# Designing a nanobody against a bacterial Nudix hydrolase domain protein

The nanobody covers a mixed surface on its target, a bacterial Nudix hydrolase domain-containing protein. The site joins a helical stretch, several strand residues and loops that carry both aromatic and small polar side chains.

Target sequence: MFTVIVKGLIVKDKKALTLKRHENQAYGAGFWELVGGKIQEGESLEEGLIREICEETGLRTTLTRLLYATTNYSSTLGSVIILVYLCQPESMAVSLSHEHMDYRWATLSQLRELIAPGIQEDLDRYGALDIDELKIP

Starting nanobody: QVQLQESGGGLVQPGGSLRLSCAASGSIPSDNVRGWYRQAPGKQRELVAAIGERGRTKYADSVKGRFTISRDNAKNTVYLQMNSLKPEDTAVYYCTAGIDHDTDGYWGQGTQVTVSS

Backbone model:
């Protein structure tokens, strides 16, 4: 059985949104991550990601394209498939849920300094940050 | 079955050093981020340091410049070198594997570090 997790690289004005999880969370406590979560039964990947983004940040977003998919393993969830989408928000006004303690609209270099090391290695492996939406002309 | 075994904790004076080790038995899944959390009495557990499969490191601001995480993949072991220790570093330190991407990973039992004169 695979658990499916969808994540959004939300980009506006050459900055990407990253969130810092509360230290009291069961998963990824204290790490800077991308917004997202598990899809629910009956949801499409896109429906699940749009819902998670809204719940965690209050943002309304459009999914542009899939950047990459990868596998991971959790001692409680078992095998995990993670899909990361490029997303565009309607605004930059974030209202965090209780799961996160901080957020940042980060430049490319700031994102690389903040993001969790496993996520950074995946982003690098798949070239996910080599996109026009983050490049300065 | 994956098991994490910490060692190297103990009592040390302020300004002193300790080196924590965490050996993993069994096969850790491909997202092989290793890390250390700590929890002081009455406080929330906090991330101390993490290291990715390719060696990318992250540190809590409170330990930058004093603590160094490293890994030896041949021995399936991670280390936390703790220098210039302060009383506020007193905590139980937990080794982790696979914890940074919406996964809970594996946790060791913890090792006590006490910094006191």
């Amino acid at each position: 059985m695979f658990t499916v997790i969808v994540k959004g690289l939300i980009v506006k004005d050459k900055k990407a949104l990253t969130l810092k999880r509360h230290e009291n969370q069961a998963y990824g406590a204290g790490f800077w991550e991308l917004v997202g979560g598990k899809i629910q039964e009956g949801e499409s990947l896109e429906e699940g990601l749009i819902r998670e983004i809204c719940e965690e940040t209050g943002l309304r977003t459009t999914l542009t394209r899939l950047l990459y998919a990868t596998t991971n393993y959790s001692s409680t969830l078992g095998s995990v498939i993670i899909l990361v989408y490029l997303c565009q928000p309607e605004s930059m006004a974030v209202s965090l849920s209780h799961e996160h303690m901080d957020y940042r609209w980060a430049t490319l270099s700031q994102l690389r300094e903040l993001i969790a090391p496993g996520i950074q290695e995946d982003l690098d492996r798949y070239g996910a940050l080599d996109i026009d939406e983050l490049k300065i002309p | 079955q994956v098991q994490l075994q910490e060692s190297g904790g103990g009592l040390v004076q302020p300004g002193g050093s300790l080196r924590l080790s965490c050996a993993a038995s069994g096969s850790i899944p491909s997202d092989n981020v290793r890390g250390w959390y700590r929890q002081a009495p009455g406080k929330q557990r906090e991330l101390v340091a993490a290291i990715g499969e390719r060696g990318r490191t992250k540190y809590a601001d409170s330990v930058k410049g004093r603590f160094t995480i490293s890994r030896d993949n041949a021995k399936n072991t991670v280390y936390l070198q703790m220098n210039s220790l302060k009383p506020e570093d007193t905590a139980v330190y937990y080794c982790t594997a696979g914890i940074d991407h919406d996964t809970d990973g594996y946790w060791g039992q913890g090792t006590q570090v006490t910094v006191s004169s």

All structures and binding outcomes described here come from a prediction model, and none is measured. Residues are numbered sequentially along each chain, without an antibody numbering scheme. Each round alters the template, meaning the best design so far, and is judged against it.

1. Lysine 58 in the binder's CDR2 loop changes to isoleucine. The lysine hydrogen-bonds to the target backbone at Arg112, Glu113 and Ile115 and rests against Pro117. Computed binding goes up, and this design becomes the template. Ile58 gives up those bonds but touches both Phe31 and Pro117 of the target. Covering these nonpolar rings probably pays better than making hydrogen bonds for which water competes.

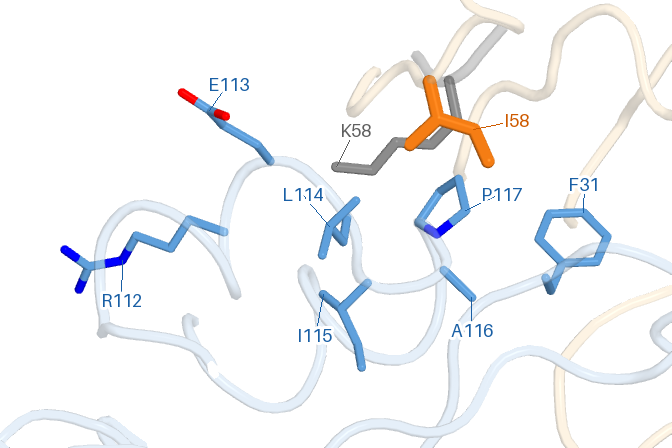
Lysine 58 (old side chain, gray) to isoleucine (new, orange), with target residues in blue, including Phe31 and Pro117. In every panel, a dashed line is a polar contact in that particular model; the text counts only contacts that most of the models share.

2. Serine 30 in CDR1 changes to proline, and arginine 54 in CDR2 to leucine. The serine grazes target Asn72, while the arginine contacts target Glu121 and lies near the like-charged Arg125. Predicted binding is about the same, so the template stays. Pro30 remains peripheral, and Leu54 keeps both the packing and the backbone hydrogen bond to Glu121, suggesting that neither requires arginine.

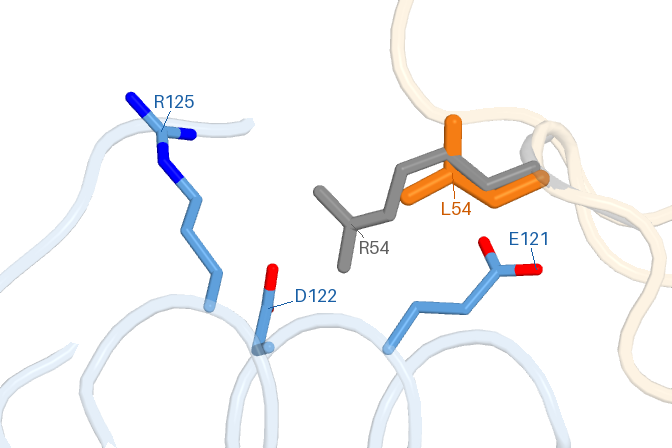
Arginine 54 to leucine, beside target Glu121, Asp122 and Arg125.

3. Serine 30, in glancing contact with target Asn72, changes to asparagine. Computed binding holds level, and the substitution is dropped. Asn30 hydrogen-bonds to Asn72 and meets target Tyr73, but binder Asp31 loses its own bond to Asn72, so gain and loss may cancel.

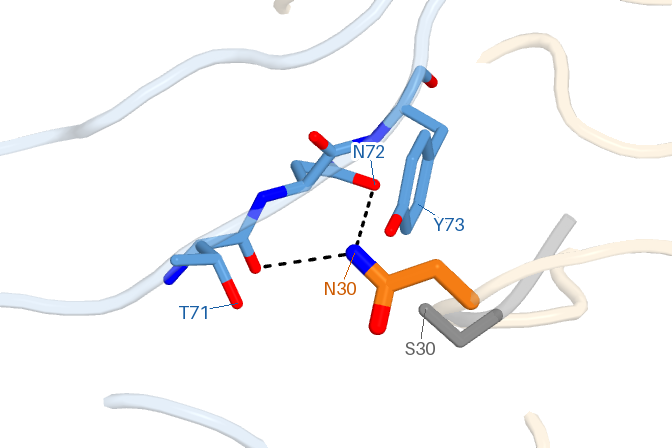
Serine 30 to asparagine, near target Thr71, Asn72 and Tyr73.

4. Glutamate 53 in CDR2, whose backbone bonds to target Glu121, changes to glutamine. By the model, the design is about as likely to bind, and the template stands. The bond persists, as expected of a main-chain contact, and removing the negative charge brings no evident benefit.

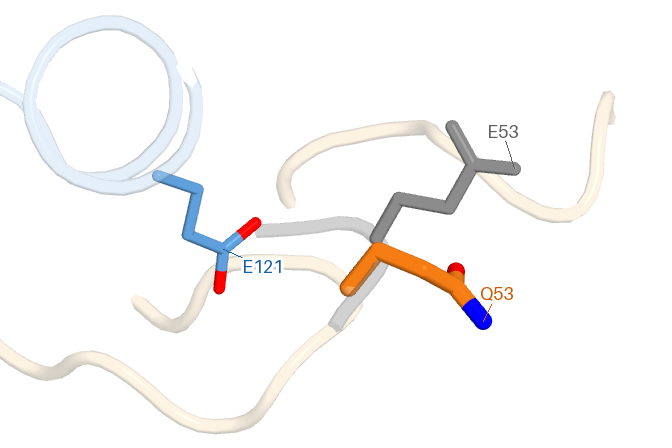
Glutamate 53 to glutamine, with target Glu121.

5. Aspartate 104 in CDR3 changes to asparagine. The aspartate hydrogen-bonds to the target loop at Ser74, Ser75 and Thr76. Predicted binding hardly moves, and the aspartate stays. Asn104 merely leans on Thr76, so the lost bonds may be worth less than they appear.

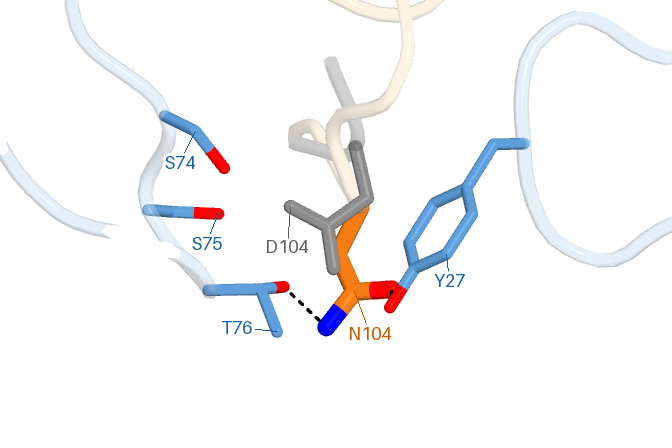
Aspartate 104 to asparagine, by target Ser74, Ser75 and Thr76.

6. Aspartate 31 in CDR1 changes to serine, and histidine 101 in CDR3 to tryptophan. The aspartate bonds to target Asn72, and the histidine lies against target Ile119. The pair leaves computed binding essentially unchanged and is not kept. Ser31 only brushes Asn72, while Trp101 contacts target Ile82, perhaps trading one nonpolar contact for an equivalent one.

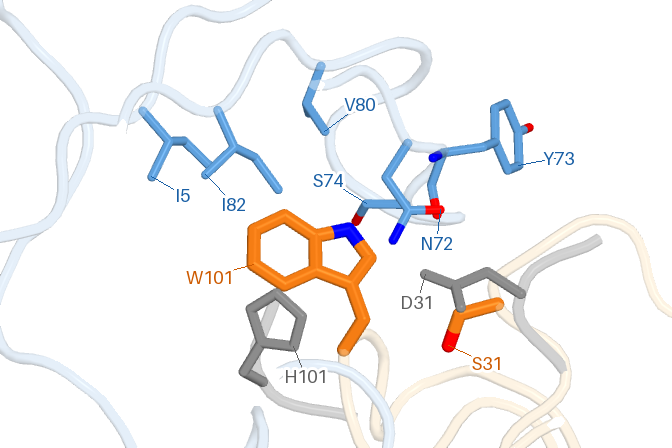
Histidine 101 to tryptophan and aspartate 31 to serine, with the old binder overlaid on the new pose, near target Asn72 and Ile82.

7. Serine 30 changes to aspartate, and aspartate 104 to tyrosine. The old residues respectively skim target Asn72 and bond to target Ser74, Ser75 and Thr76. The predicted stability of the complex is similar, and the template is retained. Asp30 finds no lasting partner, and Tyr104 meets target Ala26. Again, the hydrogen bonds from position 104 look dispensable.

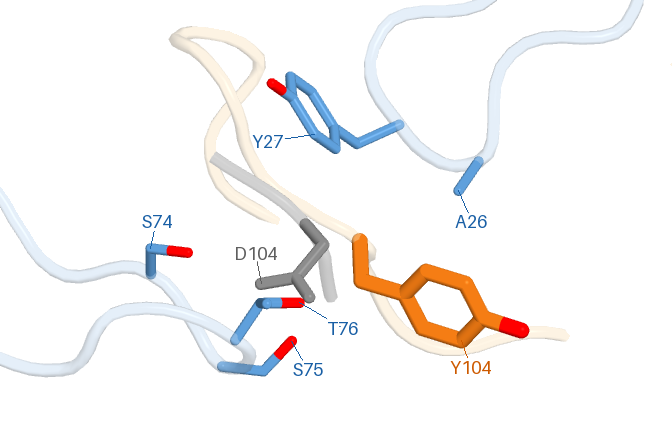
Aspartate 104 to tyrosine, with target Ala26, Tyr27 and Ser74 to Thr76.

8. Aspartate 100 in CDR3, which scarcely reaches target Gly28, changes to glutamate. The substitution is predicted to stabilize the complex and enters the template. The nanobody shifts, and Glu100 lies against target Ile119 while its backbone bonds to target Arg21. Binder Val33, Gly98 and Ile99 gain contacts with target Pro117, Tyr27 and Ser74 respectively, though some CDR1 contacts disappear. Since the charge is unchanged, the extra reach probably allows a better seating.

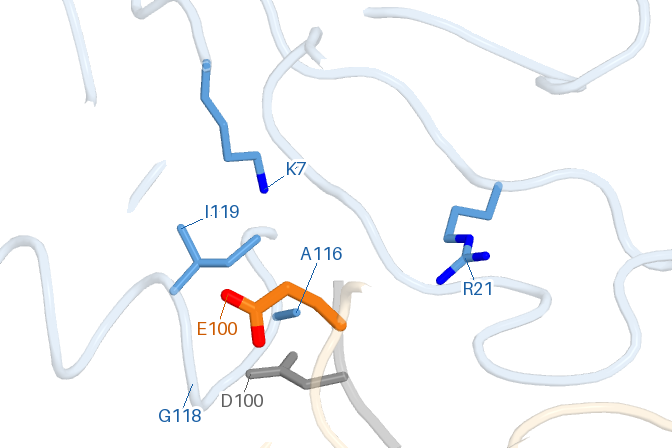
Aspartate 100 to glutamate, among target Lys7, Arg21 and Ile119.

9. Serine 30 changes to leucine, and histidine 101 to threonine. The serine now has no consistent partner, and the histidine sits against target Ile5 and Ile82. Predicted binding is stronger, and both substitutions carry forward. Leu30 also lacks a steady contact, Thr101 keeps both isoleucines, and the backbone of binder Asp102 gains a bond to target Arg21. The smaller threonine may fit the strands more easily, but this round cannot separate the two effects.

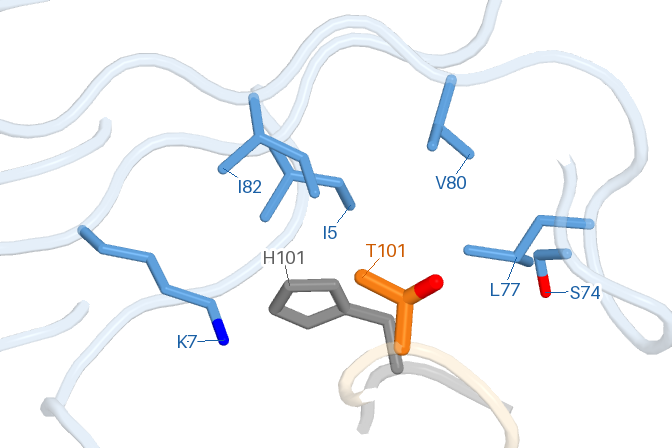
Histidine 101 to threonine, near target Ile5, Ser74 and Ile82.

10. Threonine 96 in CDR3 changes to valine, and threonine 101 to isoleucine. The first touches target Tyr27, the second target Ile5 and Ile82. Computed binding goes down, so both threonines remain. Val96 has no stable contact, Ile101 leaves the isoleucines for target Asn72, and binder Gly98 loses its bond to Tyr27. Each substitution removes a hydroxyl, and either could be unsettling the loop.

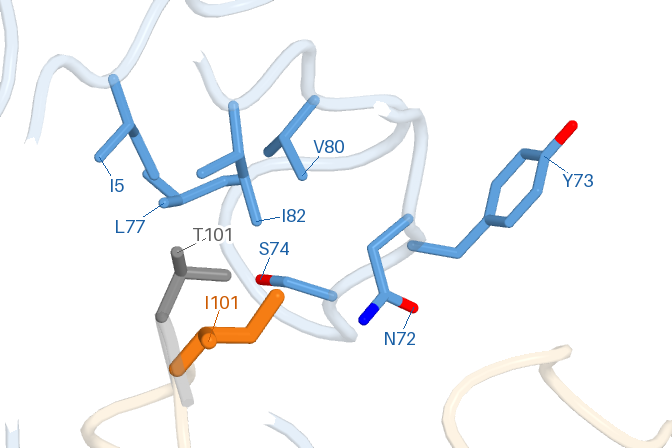
Threonine 101 to isoleucine, with target Ile5, Asn72 and Ile82.

11. Glutamate 53 changes to arginine, and arginine 56 to serine, both in CDR2. Both bond to target Glu121 through their backbones. Arg56 also lies along target Pro117, Gln120 and Glu121 and bonds to the backbone of Arg112. By the model, this design is more likely to bind, and it becomes the template. Both backbone bonds to Glu121 survive, and Ser56 adds a side-chain bond to it. That bond may help, as may a positive charge at position 53 near the glutamate, but neither substitution is tested alone.

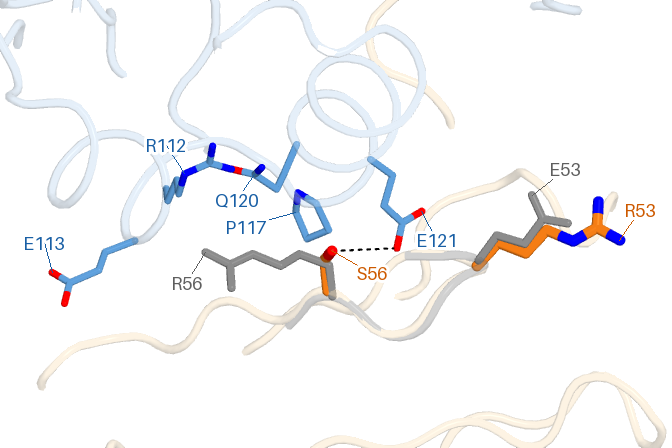
Arginine 56 to serine and glutamate 53 to arginine, by target Arg112, Pro117 and Glu121.

12. Valine 33 in CDR1, nestled against target Phe31 and Pro117, changes to leucine. Predicted binding is weaker, and valine stays. Leu33 touches the same pair, but binder Glu100 loses a salt bridge to target Lys7, and binder Thr101 a hydrogen bond to target Ser74. The larger side chain may nudge CDR3 out of place.

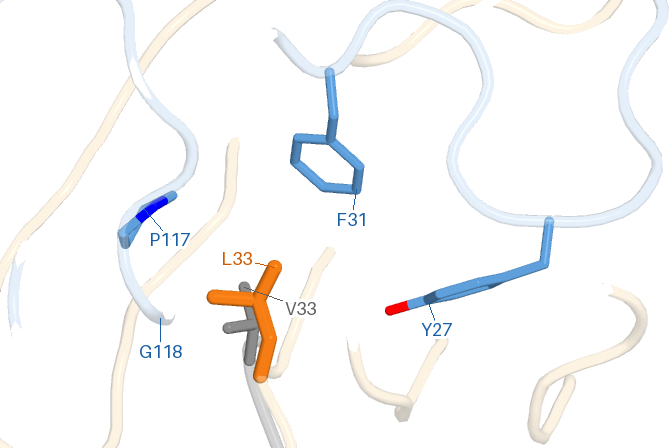
Valine 33 to leucine, beside target Phe31 and Pro117.

13. Isoleucine 51 in CDR2 changes to leucine, and arginine 54 to glutamine. The isoleucine just reaches target Pro117, and the arginine contacts target Glu121. The pair is predicted to destabilize the complex and is discarded. Local contacts are unchanged and do not explain the result. Farther away, binder Thr101 and Trp107 lose bonds to target Ser74 and Ala26 respectively.

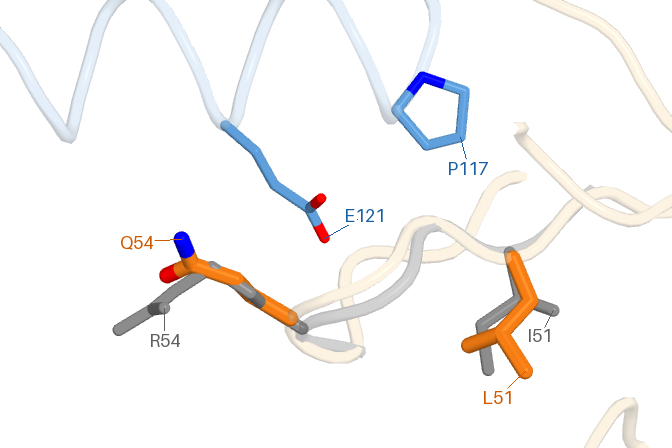
Arginine 54 to glutamine and isoleucine 51 to leucine, with target Pro117 and Glu121.

14. Isoleucine 58 changes to glutamine, and isoleucine 99 in CDR3 to serine. The first covers target Phe31 and Pro117, the second target Asn72 and Ser74. Computed binding goes down, leaving the template as it is. Gln58 keeps its neighbours and bonds to the target backbone at Leu114, while Ser99 bonds to it at Tyr73. These bonds may not repay the cost of stripping water from polar groups, though either substitution could be responsible.

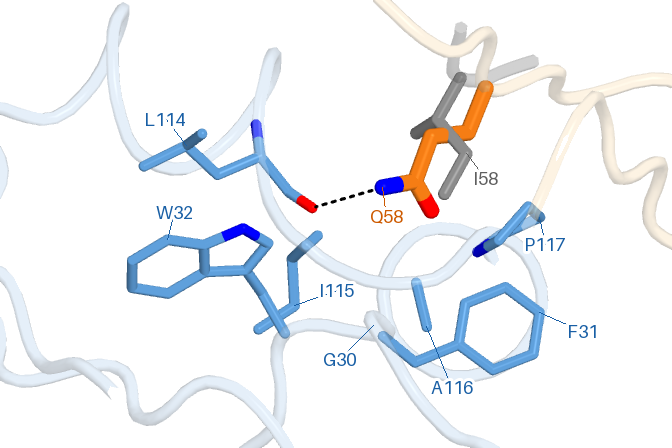
Isoleucine 58 to glutamine, near target Phe31, Leu114 and Pro117.

15. Isoleucine 99, against target Asn72 and Ser74, changes to threonine. Predicted binding is comparable, and the template holds. Thr99 retains the Asn72 contact, which suggests that a smaller, more polar residue suffices here.

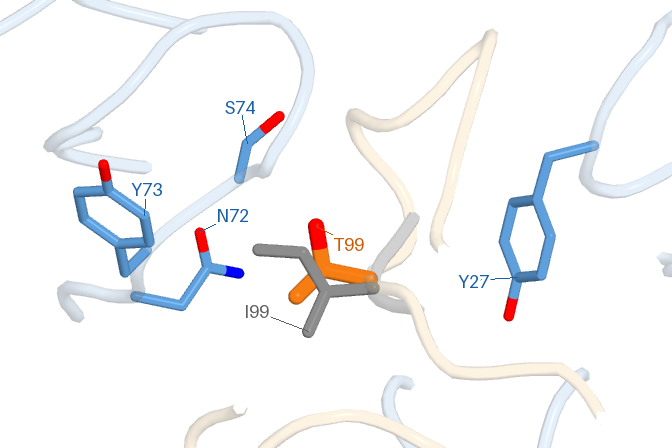
Isoleucine 99 to threonine, by target Asn72 and Ser74.

16. Isoleucine 99, with the same target neighbours, changes to leucine. Computed binding shows no clear change, so isoleucine stays. Leu99 also keeps only Asn72, implying that exact shape and the Ser74 contact matter little.

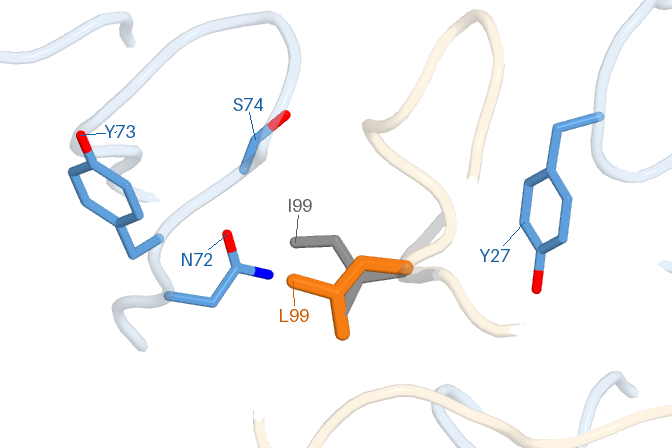
Isoleucine 99 to leucine, with target Tyr27, Asn72, Tyr73 and Ser74.

17. Isoleucine 58, on target Phe31 and Pro117, changes to valine, and isoleucine 99, on target Asn72 and Ser74, to asparagine. The model finds binding about equally likely, and neither is adopted. Val58 keeps only Pro117, and Asn99 bonds to the backbone of target Tyr73. Tolerance of polar residues at 99 hints, without proving, that glutamine 58 is the costlier change in round 14.

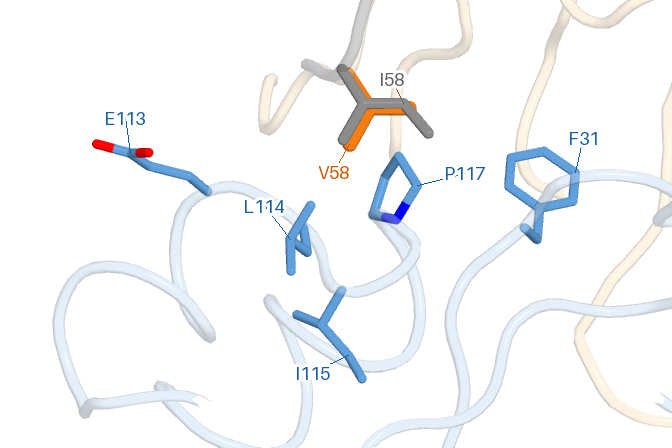
Isoleucine 58 to valine, beside target Phe31 and Pro117.

The best design is the template from round 11. It carries serine 30 to leucine, glutamate 53 to arginine, arginine 56 to serine, lysine 58 to isoleucine, aspartate 100 to glutamate and histidine 101 to threonine. Its predicted binding is far stronger than that of the starting nanobody, and its interface is modelled with confidence.

Final nanobody: QVQLQESGGGLVQPGGSLRLSCAASGSIPLDNVRGWYRQAPGKQRELVAAIGRRGSTIYADSVKGRFTISRDNAKNTVYLQMNSLKPEDTAVYYCTAGIETDTDGYWGQGTQVTVSS

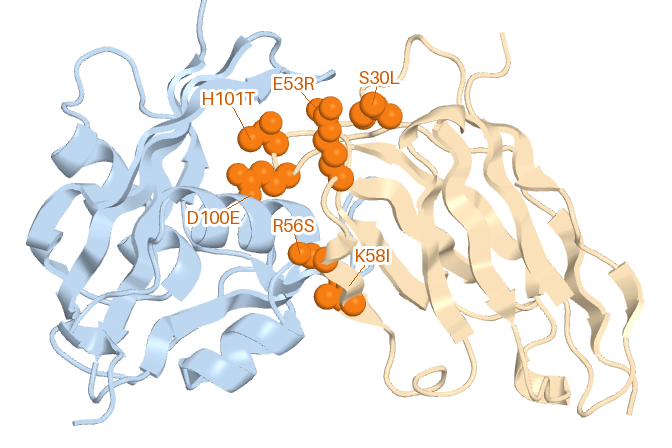
The final complex, with the target pale blue, the binder pale orange and side chains that differ from the start as orange spheres.

Against this target, the predictions favor compact nonpolar side chains over its Phe31 and Pro117, with valine at binder position 33 and isoleucine at 58. Binder residues 53 to 56 hold target Glu121 largely through their backbone, and Arg53 with Ser56 is favored as a pair. In CDR3, the model prefers glutamate at 100, reaching target Lys7, Arg21 and Ile119. Threonine at 101, beside target Ile5 and Ser74, is favored together with binder Leu30. Binder positions 30, 99 and 104 appear tolerant of varied chemistry.

The predictions argue against enlarging position 33 to leucine, and against three pairs: Val96 with Ile101, Leu51 with Gln54, and Gln58 with Ser99. An added hydrogen bond does not reliably raise computed binding here, so each substitution is best judged by its effect on the whole interface, especially the seating of CDR3.